# Nanobody mutations at a surface of ribonuclease VapC

The target is ribonuclease VapC, a member of a family of RNA-cleaving toxins from toxin–antitoxin systems.

Target sequence, possibly a single domain: MRLFIDTGPFMARHNKRDKQHSYAVQSFDKIRDGETAYRKLYTSDYILDEAVTGCRQRTHNHGLSVELGTLILSSESLLMLRVDEDTLLEAWELFKSRREIPLSLTDCTSAILARKHGITDVYSYDSDFEALGFRVLARL

Starting nanobody: QVQLQESGGGLVQAGGSLRLSCAVSGISVSESWMYWYRQAPGKQRELVAIIFSNGSTIYADSAKGRFTISRDNTKNTVYLQMDNLKPEDTAVYYCNARHEADQYWGQGTQVTVSS

Here is the predicted structure of the unmutated complex.
């Protein structure tokens, strides 16, 4: 099964003061140990940006933020999808058209990438992905 | 079909050098992110080095200053030059390619460093 990992879980994994920290650590440990049905894990360059930037802003810790970015770039379990021009412009149309859902543009890029790659399951603390037809998991 | 074939492993004395090769078919190394990982017995697989499609590199701390990842786009081949080898470098070394939404693994090559 395929899973797209959103910003929140990455940030929670690397911030001990995040209320989701222990669940995020546990969920990523299950992935590492092969204890989930998810064999192919994805994220994106926009999520890398948001997670690393958000980690630094919340923790005021450059070293911890570098550790997070390095994990995302180097993890053998994780494939980074790229937001190309077509993806960005489709995400922009989605953002404009769905005023009723409080999704960020980054969330819209994630939704377009996930659809393009046949990914139906999203690991996220943002349940608004459900309105776009995704199965949202807050923990694994 | 995408295939990765590692070669160049073997037995070497501490302080010696080896060059690993990863011959790639089915995708272009210049359009891929190329990785070397290694796994020692009883340990988790760990990153050694990355070469990105733009040519930039990242090295694990254990490899910095001793190992060099490179590629030859004409031969569609990635290399890992390993210098000043230590017994701690003994492992199976795996080539990995990330191309678009997929990744591919070689079968690995054994490197054994004797004291």
């Amino acid at each position: 099964m395929r899973l797209f990992i959103d910003t929140g879980p990455f940030m929670a994994r690397h911030n001990k003061r995040d209320k989701q920290h222990s669940y995020a650590v546990q969920s990523f440990d299950k992935i590492r140990d092969g204890e989930t049905a998810y064999r192919k894990l994805y994220t994106s360059d926009y999520i890398l940006d948001e997670a690393v930037t958000g980690c630094r802003q919340r923790t005021h810790n450059h070293g911890l933020s570098v550790e997070l970015g390095t994990l995302i770039l180097s993890s053998e379990s994780l494939l980074m999808l790229r937001v190309d021009e077509d993806t960005l412009l489709e995400a922009w149309e989605l953002f404009k058209s769905r005023r009723e859902i409080p999704l960020s543009l980054t969330d819209c890029t994630s939704a377009i990438l996930a659809r393009k790659h046949g990914i139906t399951d999203v690991y996220s603390y943002d349940s608004d992905f459900e309105a776009l037809g995704f199965r949202v998991l807050a923990r694994l | 079909q995408v295939q990765l074939q590692e070669s160049g492993g073997g037995l070497v004395q501490a302080g010696g050098s080896l060059r690993l090769s990863c011959a790639v078919s089915g995708i272009s190394v210049s359009e891929s992110w190329m990785y070397w990982y290694r796994q020692a017995p009883g340990k988790q697989r760990e990153l050694v080095a990355i070469i990105f499609s733009n040519g930039s590199t990242i090295y694990a701390d254990s490899a910095k200053g001793r190992f060099t990842i490179s590629r030859d786009n004409t031969k569609n081949t990635v290399y890992l030059q390993m210098d000043n080898l230590k017994p701690e470098d003994t492992a199976v070394y795996y080539c990995n390619a990330r191309h678009e939404a997929d990744q591919y693994w070689g079968q690995g090559t054994q490197v054994t460093v004797s004291s």

The target site runs from helical Leu73 and Ser74, through the Ser75–Ser77 loop, into the Leu78–Leu81 strand, with Lys40, Tyr42 and His117 nearby. The nanobody, numbered sequentially, meets it with CDR and framework residues. All structures and outcomes here are computed, and none is measured. Each candidate is compared with the baseline, the best design up to that point.

## Tyr35Gln and Asp102Ile

Tyr35Gln with Asp102Ile gives a large predicted loss. In the baseline, CDR1 Tyr35 hydrogen-bonds to the target's Leu73 backbone, and CDR3 Asp102 forms a salt bridge with target Lys40. Isoleucine cannot pair with that charge, but the candidate has no reliable pose to confirm a cause.

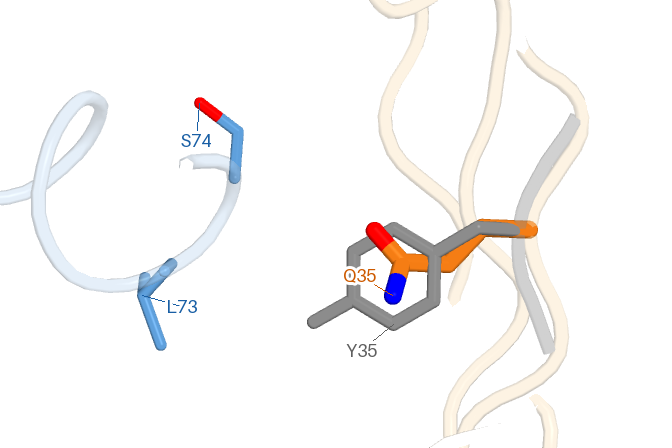
Tyr35Gln overlaid on the earlier pose near target Leu73 and Ser74, with the old side chain gray, the new one orange and target residues blue. The close-ups each come from a single predicted structure, whose polar contacts are dashed; the text follows the consensus of the predictions, so the two can differ.

## Arg98Lys, Asp102Glu and Gln103Phe

These CDR3 mutations yield a predicted gain and become the baseline. Lys98 keeps arginine's hydrogen bonds to the target's Ser75 and Leu78 backbone, and Glu102 keeps the salt bridge. Position 103 trades a hydrogen bond to the target's Glu76 backbone for broader packing against Lys40, Ser77 and Leu79. The ring may suit the leucine and the lysine's hydrocarbon stem, although its contribution is not isolated.

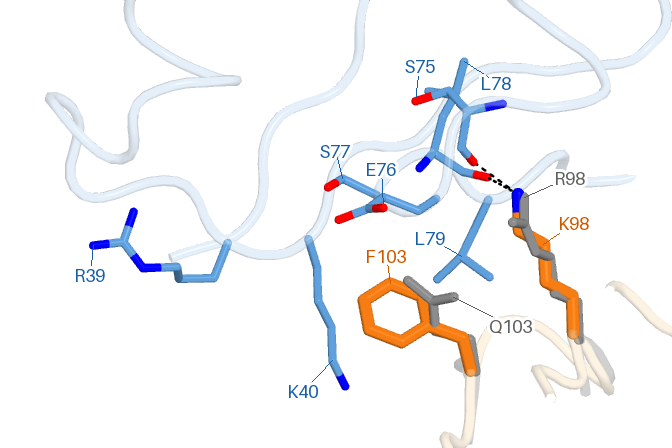
Arg98Lys and Gln103Phe beside target Lys40 and Ser75–Leu79.

## Ile50Val and Ala101Gly

Shortening both side chains brings a large predicted loss and an uncertain pose. CDR2 Ile50 rests against target Ser74, while CDR3 Ala101 grazes target Tyr42, Leu79, Leu81 and His117. Valine may pack less fully, and glycine may loosen the loop.

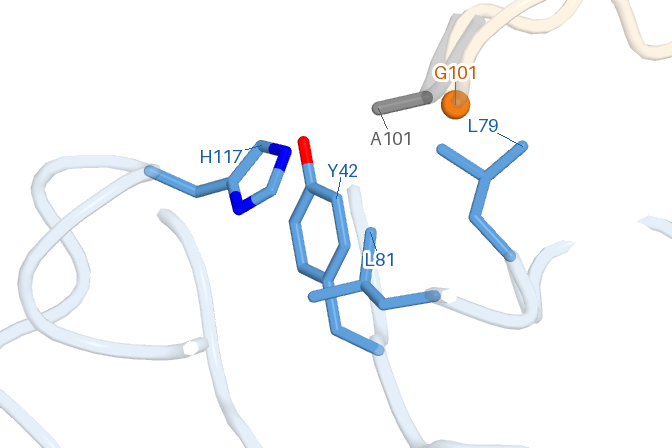
Ala101Gly overlaid on the earlier pose near target Tyr42, Leu79, Leu81 and His117.

## Glu102Asp and Phe103Ile

This pair leaves the prediction about level, and the baseline stays. Asp102 still pairs with target Lys40. Ile103 retains packing against target Ser77 and Leu79 but not Lys40, and binder Lys98 loses its Leu79 contact. Either acid appears workable at 102, as does a smaller hydrophobic residue at 103.

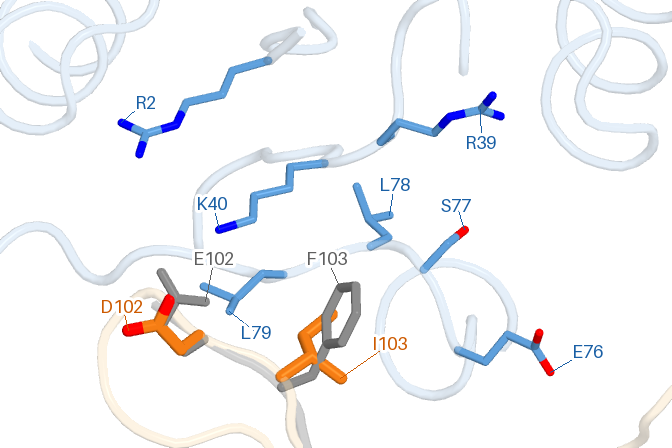
Glu102Asp and Phe103Ile near target Lys40, Ser77 and Leu79.

## Lys98Ser and Ala101Phe

A large predicted loss follows Lys98Ser with Ala101Phe, and no dependable pose emerges. Serine is probably too short to reach the target carbonyls that binder Lys98 engages, while phenylalanine may crowd the space near target Tyr42.

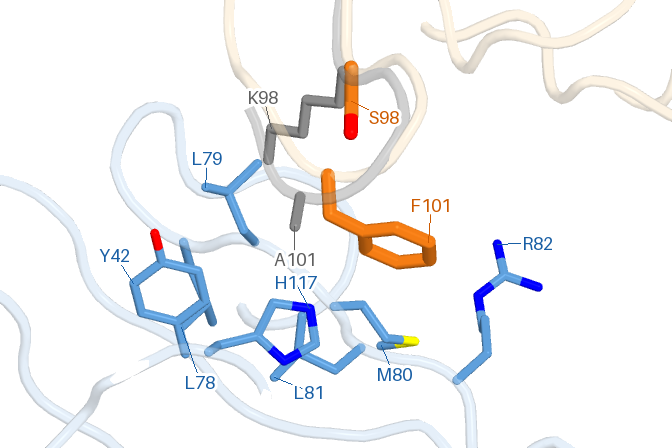
Lys98Ser and Ala101Phe overlaid on the earlier pose near target Tyr42 and Leu78–Arg82.

## Trp33Gln, Lys98Arg and Phe103Gln

Together these produce a large predicted loss. CDR1 Trp33 lies against target Leu73 and Arg82 in the baseline; the candidate's placement is unresolved. Since Arg98 and Gln103 both occur in the starting design, removal of the broad tryptophan ring is a plausible contributor.

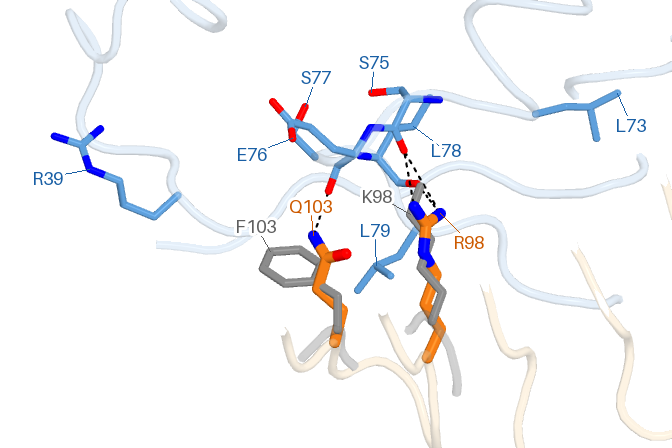
Lys98Arg and Phe103Gln beside target Ser75–Leu79.

## Tyr35Asn, Glu102Pro and Phe103Leu

The predicted loss for this combination is large, with no trustworthy pose. Proline removes the binder's charge partner for target Lys40 and constrains CDR3. That may matter more than leucine, which keeps position 103 hydrophobic, but the effect of Asn35 cannot be separated.

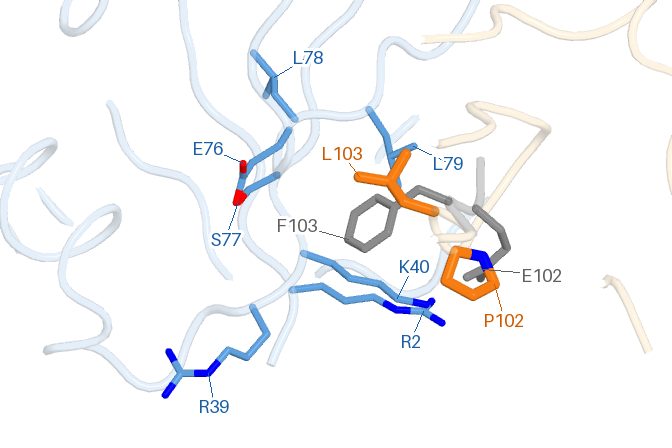
Glu102Pro and Phe103Leu overlaid on the earlier pose near target Lys40 and Leu79.

## Tyr35Met, Lys98Phe and Ala101Tyr

This candidate also shows a large predicted loss and cannot be placed reliably. Neither Met35 nor Phe98 has a side chain able to donate hydrogen bonds to the target backbone, and Tyr101 adds bulk where alanine sits close to target Tyr42.

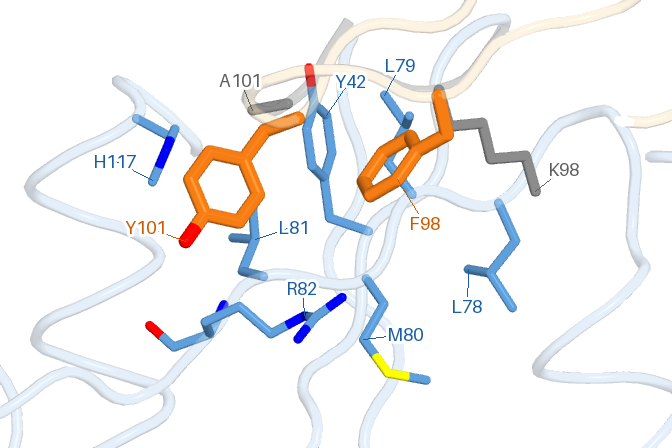
Lys98Phe and Ala101Tyr overlaid on the earlier pose near target Tyr42, Leu79 and His117.

## Ile58Asp, Ala101Trp and Phe103Val

These mutations lead to a large predicted loss. CDR2 Ile58 only brushes target Leu73, and aspartate would put a charge beside that nonpolar residue. Trp101 may be too large and Val103 too short, though the uncertain pose leaves this open.

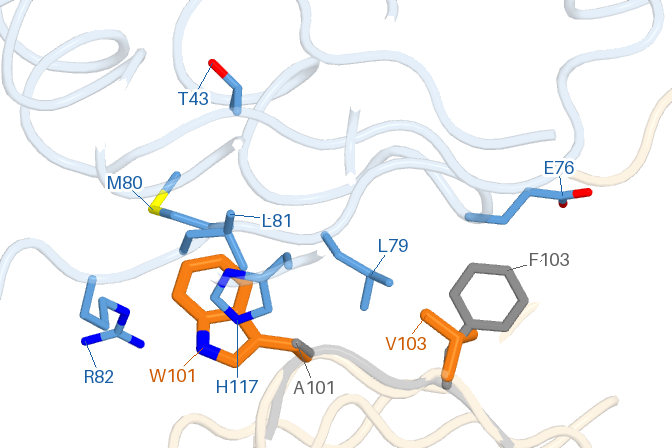
Ala101Trp and Phe103Val overlaid on the earlier pose near target Leu79–Arg82 and His117.

## Trp33Gln, Glu102Asp and Phe103Gln

Here the outcome is a large predicted loss. Gln33 only skims target Met80 and Arg82, leaving Leu73 behind. Asp102 makes no salt bridge, Gln103 swaps packing for a hydrogen bond to the target's Glu76 backbone, and binder Leu47 loses target Ser74. A new backbone hydrogen bond from binder Ala101 to target Tyr42 apparently cannot offset the thinner interface.

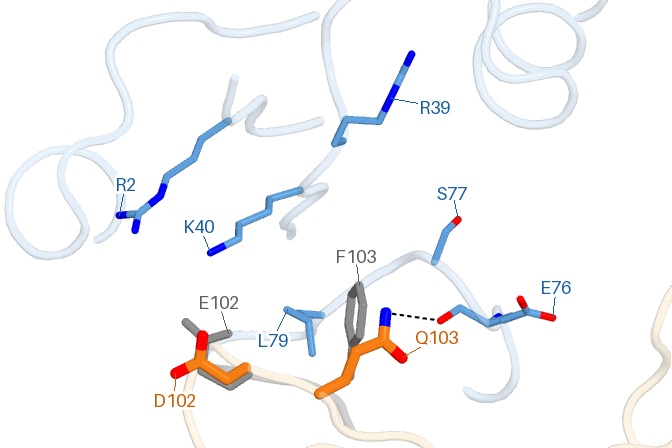
Glu102Asp and Phe103Gln near target Lys40, Glu76 and Leu79.

## Tyr35Phe and Phe52Asn

Tyr35Phe with Phe52Asn registers a large predicted loss, and its pose is doubtful. The first removes the hydroxyl that bonds to the target's Leu73 backbone. The second replaces a CDR2 ring lying against Leu73 with a small amide, probably a poorer partner for leucine.

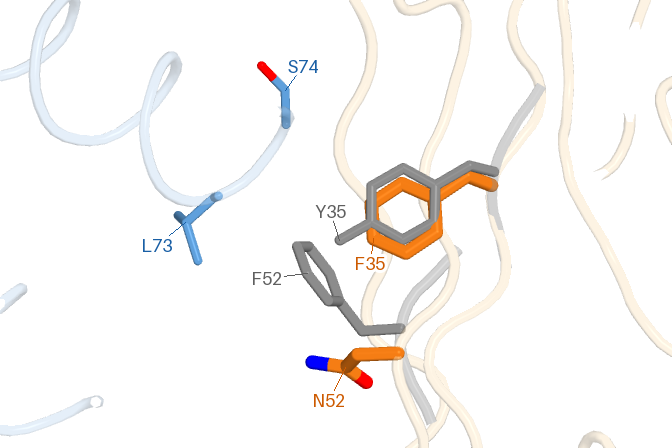
Tyr35Phe and Phe52Asn beside target Leu73 and Ser74.

## Tyr35Asp, Phe52His and Phe103Arg

Another large predicted loss accompanies this set, without a settled pose. Asp35 and His52 make the binder more polar opposite target Leu73, while Arg103 brings positive charge toward target Lys40. Any of these could contribute.

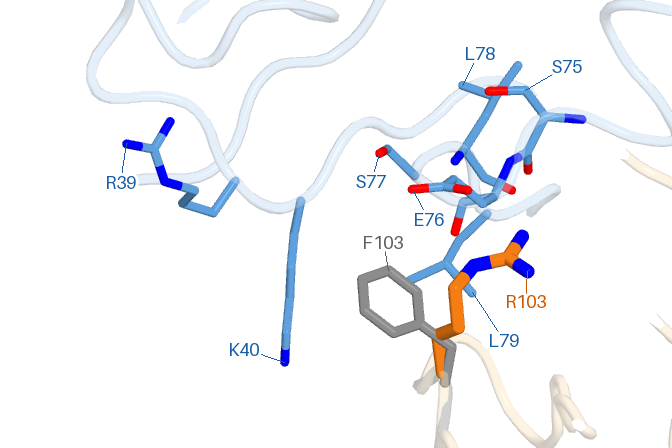
Phe103Arg overlaid on the earlier pose near target Arg39, Lys40 and Leu79.

## Ile50Ser and Ala101Gln

The pair incurs a large predicted loss and lacks a credible pose. Serine offers little of isoleucine's surface to target Ser74, and glutamine may not fit near target Tyr42. As with Val50 and Gly101, the two positions change together, so their roles stay entangled.

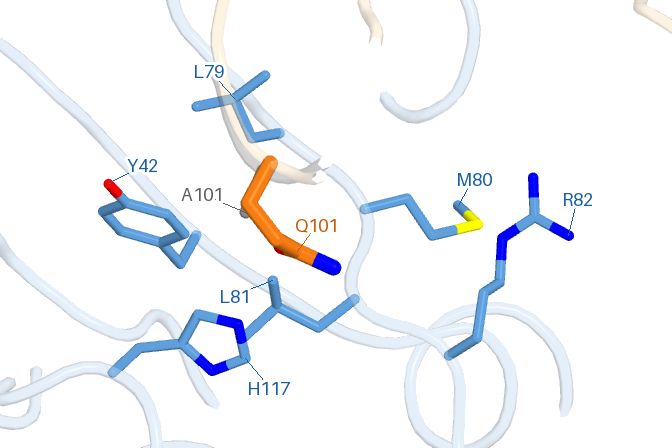
Ala101Gln overlaid on the earlier pose near target Tyr42, Leu81 and His117.

## Phe52Ile and Phe103Trp

Exchanging both phenylalanines results in a large predicted loss. The binder stays hydrophobic opposite target Leu73 and Leu79, so shape may matter as well as polarity. With the pose undetermined, the contacts offer no firmer explanation.

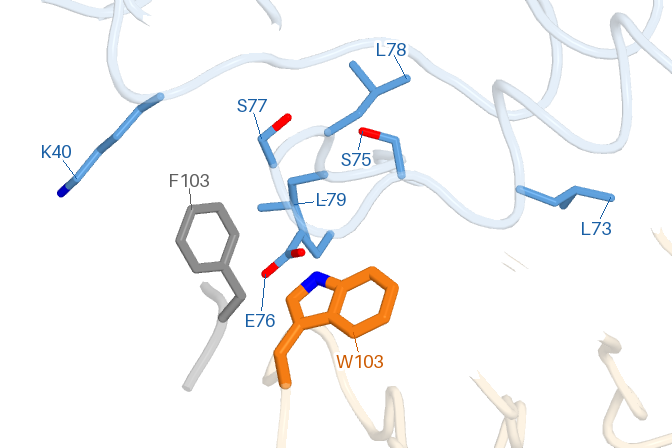
Phe103Trp beside target Lys40 and Ser75–Leu79.

## Tyr35Ile and Glu102Asp

This combination delivers a predicted gain and becomes the baseline. Ile35 makes no persistent target contact, Asp102 maintains the salt bridge to target Lys40, and binder Ala101 gains a backbone hydrogen bond to target Tyr42. The Tyr35 hydrogen bond is therefore dispensable here, and its absence alone is unlikely to explain earlier losses. The contacts do not show which mutation supplies the gain.

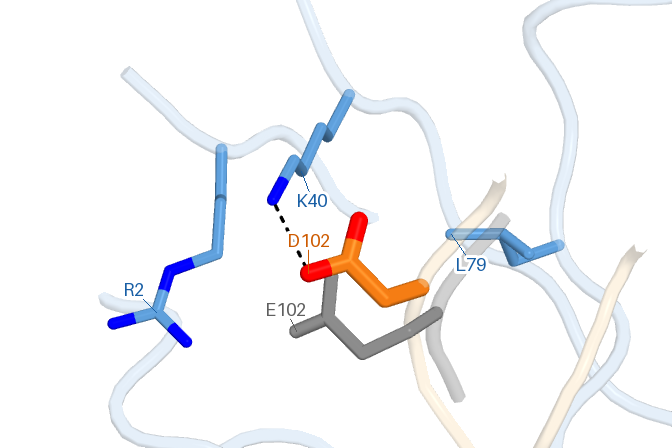
Glu102Asp near target Arg2, Lys40 and Leu79.

## Ser56Asn and Phe103Gln

Ser56Asn with Phe103Gln causes a large predicted loss. CDR2 position 56 has no lasting target contact before or after. Gln103 bonds to the target's Glu76 backbone and still touches Leu79, but gives up Lys40 and Ser77; binder Tyr37 adds packing against target Ser74. Loss of the ring is the likelier cause, suggesting that packing at 103 outweighs the hydrogen bond.

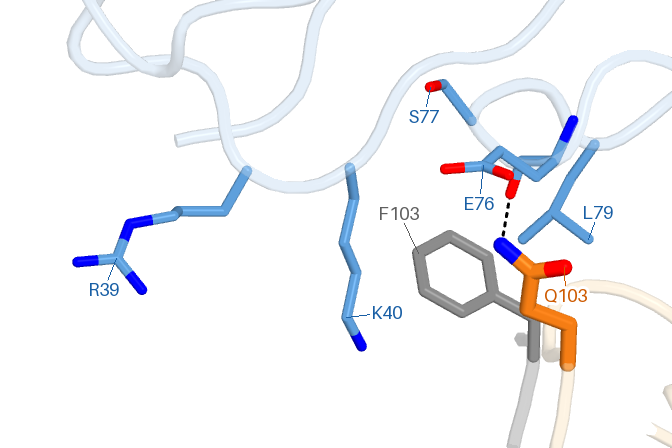
Phe103Gln near target Lys40, Glu76, Ser77 and Leu79.

## Lys98Tyr and Phe103Met

For this pair, the predicted loss is large and the pose unreliable. Tyrosine is unlikely to reproduce the bonds from lysine's flexible, charged tip to the target's Ser75 and Leu78 backbone. Methionine lacks the flat face that Phe103 presents to target Leu79.

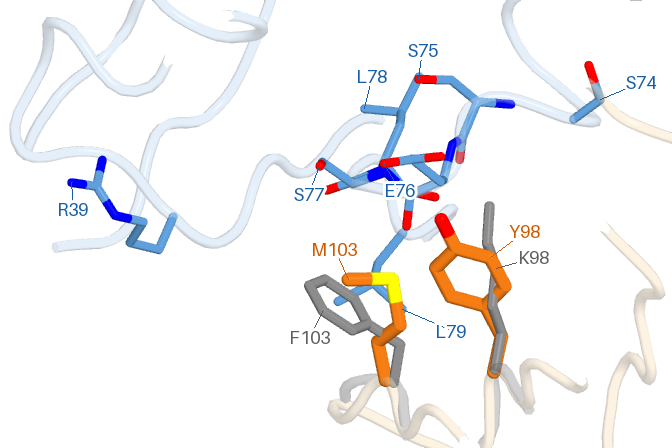
Lys98Tyr and Phe103Met overlaid on the earlier pose near target Ser74–Leu79.

## Lys98Ser and Phe103Met

With serine at 98 alongside Met103, a large predicted loss again leaves the binder without a clear placement. Every candidate lacking lysine or arginine at 98 fares similarly, which suggests that the target backbone favors a long, positive donor, although each carries other mutations.

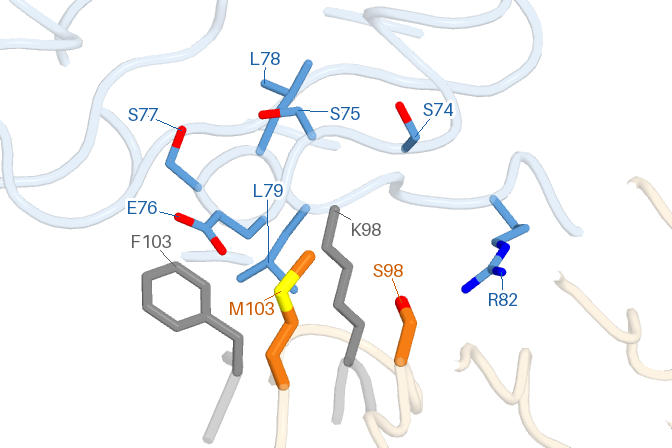
Lys98Ser and Phe103Met beside target Ser74–Leu79.

## The resulting design and the target's preferences

The best design is the Tyr35Ile and Glu102Asp candidate, which differs from the start by Tyr35Ile, Arg98Lys and Gln103Phe. It represents a predicted gain over the start, with moderate confidence in the modelled interface.

Final sequence: QVQLQESGGGLVQAGGSLRLSCAVSGISVSESWMIWYRQAPGKQRELVAIIFSNGSTIYADSAKGRFTISRDNTKNTVYLQMDNLKPEDTAVYYCNAKHEADFYWGQGTQVTVSS

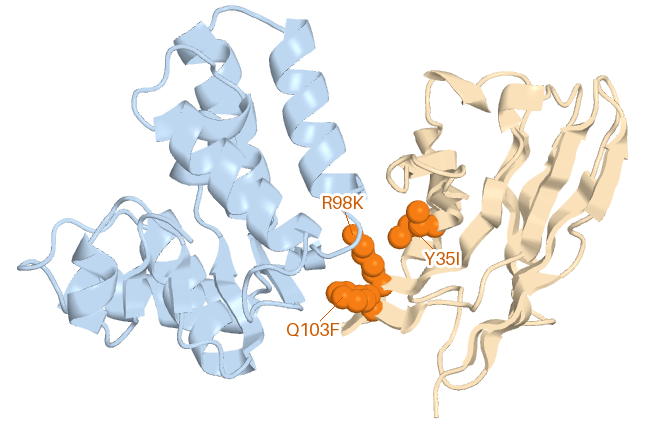
The whole final complex, with the target pale blue, the binder pale orange and side chains that differ from the start as orange spheres.

In CDR3, the predictions favor a long, positive residue at 98 for the target's Ser75 and Leu78 backbone, alanine at 101 beside target Tyr42, and an acid at 102 for target Lys40. Position 103 suits phenylalanine against target Lys40, Ser77 and Leu79, with isoleucine tolerated alongside Asp102.

Around target Leu73 and Ser74, they favor keeping the binder's hydrophobic Trp33, Ile50 and Phe52, while position 35 accepts isoleucine without a direct contact. The framework also contributes, though it is never mutated: Tyr37 bonds to the target's Ser74 backbone, Leu47 rests against Ser74, Arg45 and Trp105 engage target Glu76, and Gln44 touches target Arg32.

The predictions disfavor polar replacements at binder positions 33, 50, 52 and 103, loss of charge at 98 or 102, and glycine or bulky residues at 101. Because every candidate combines mutations, these preferences remain inferences.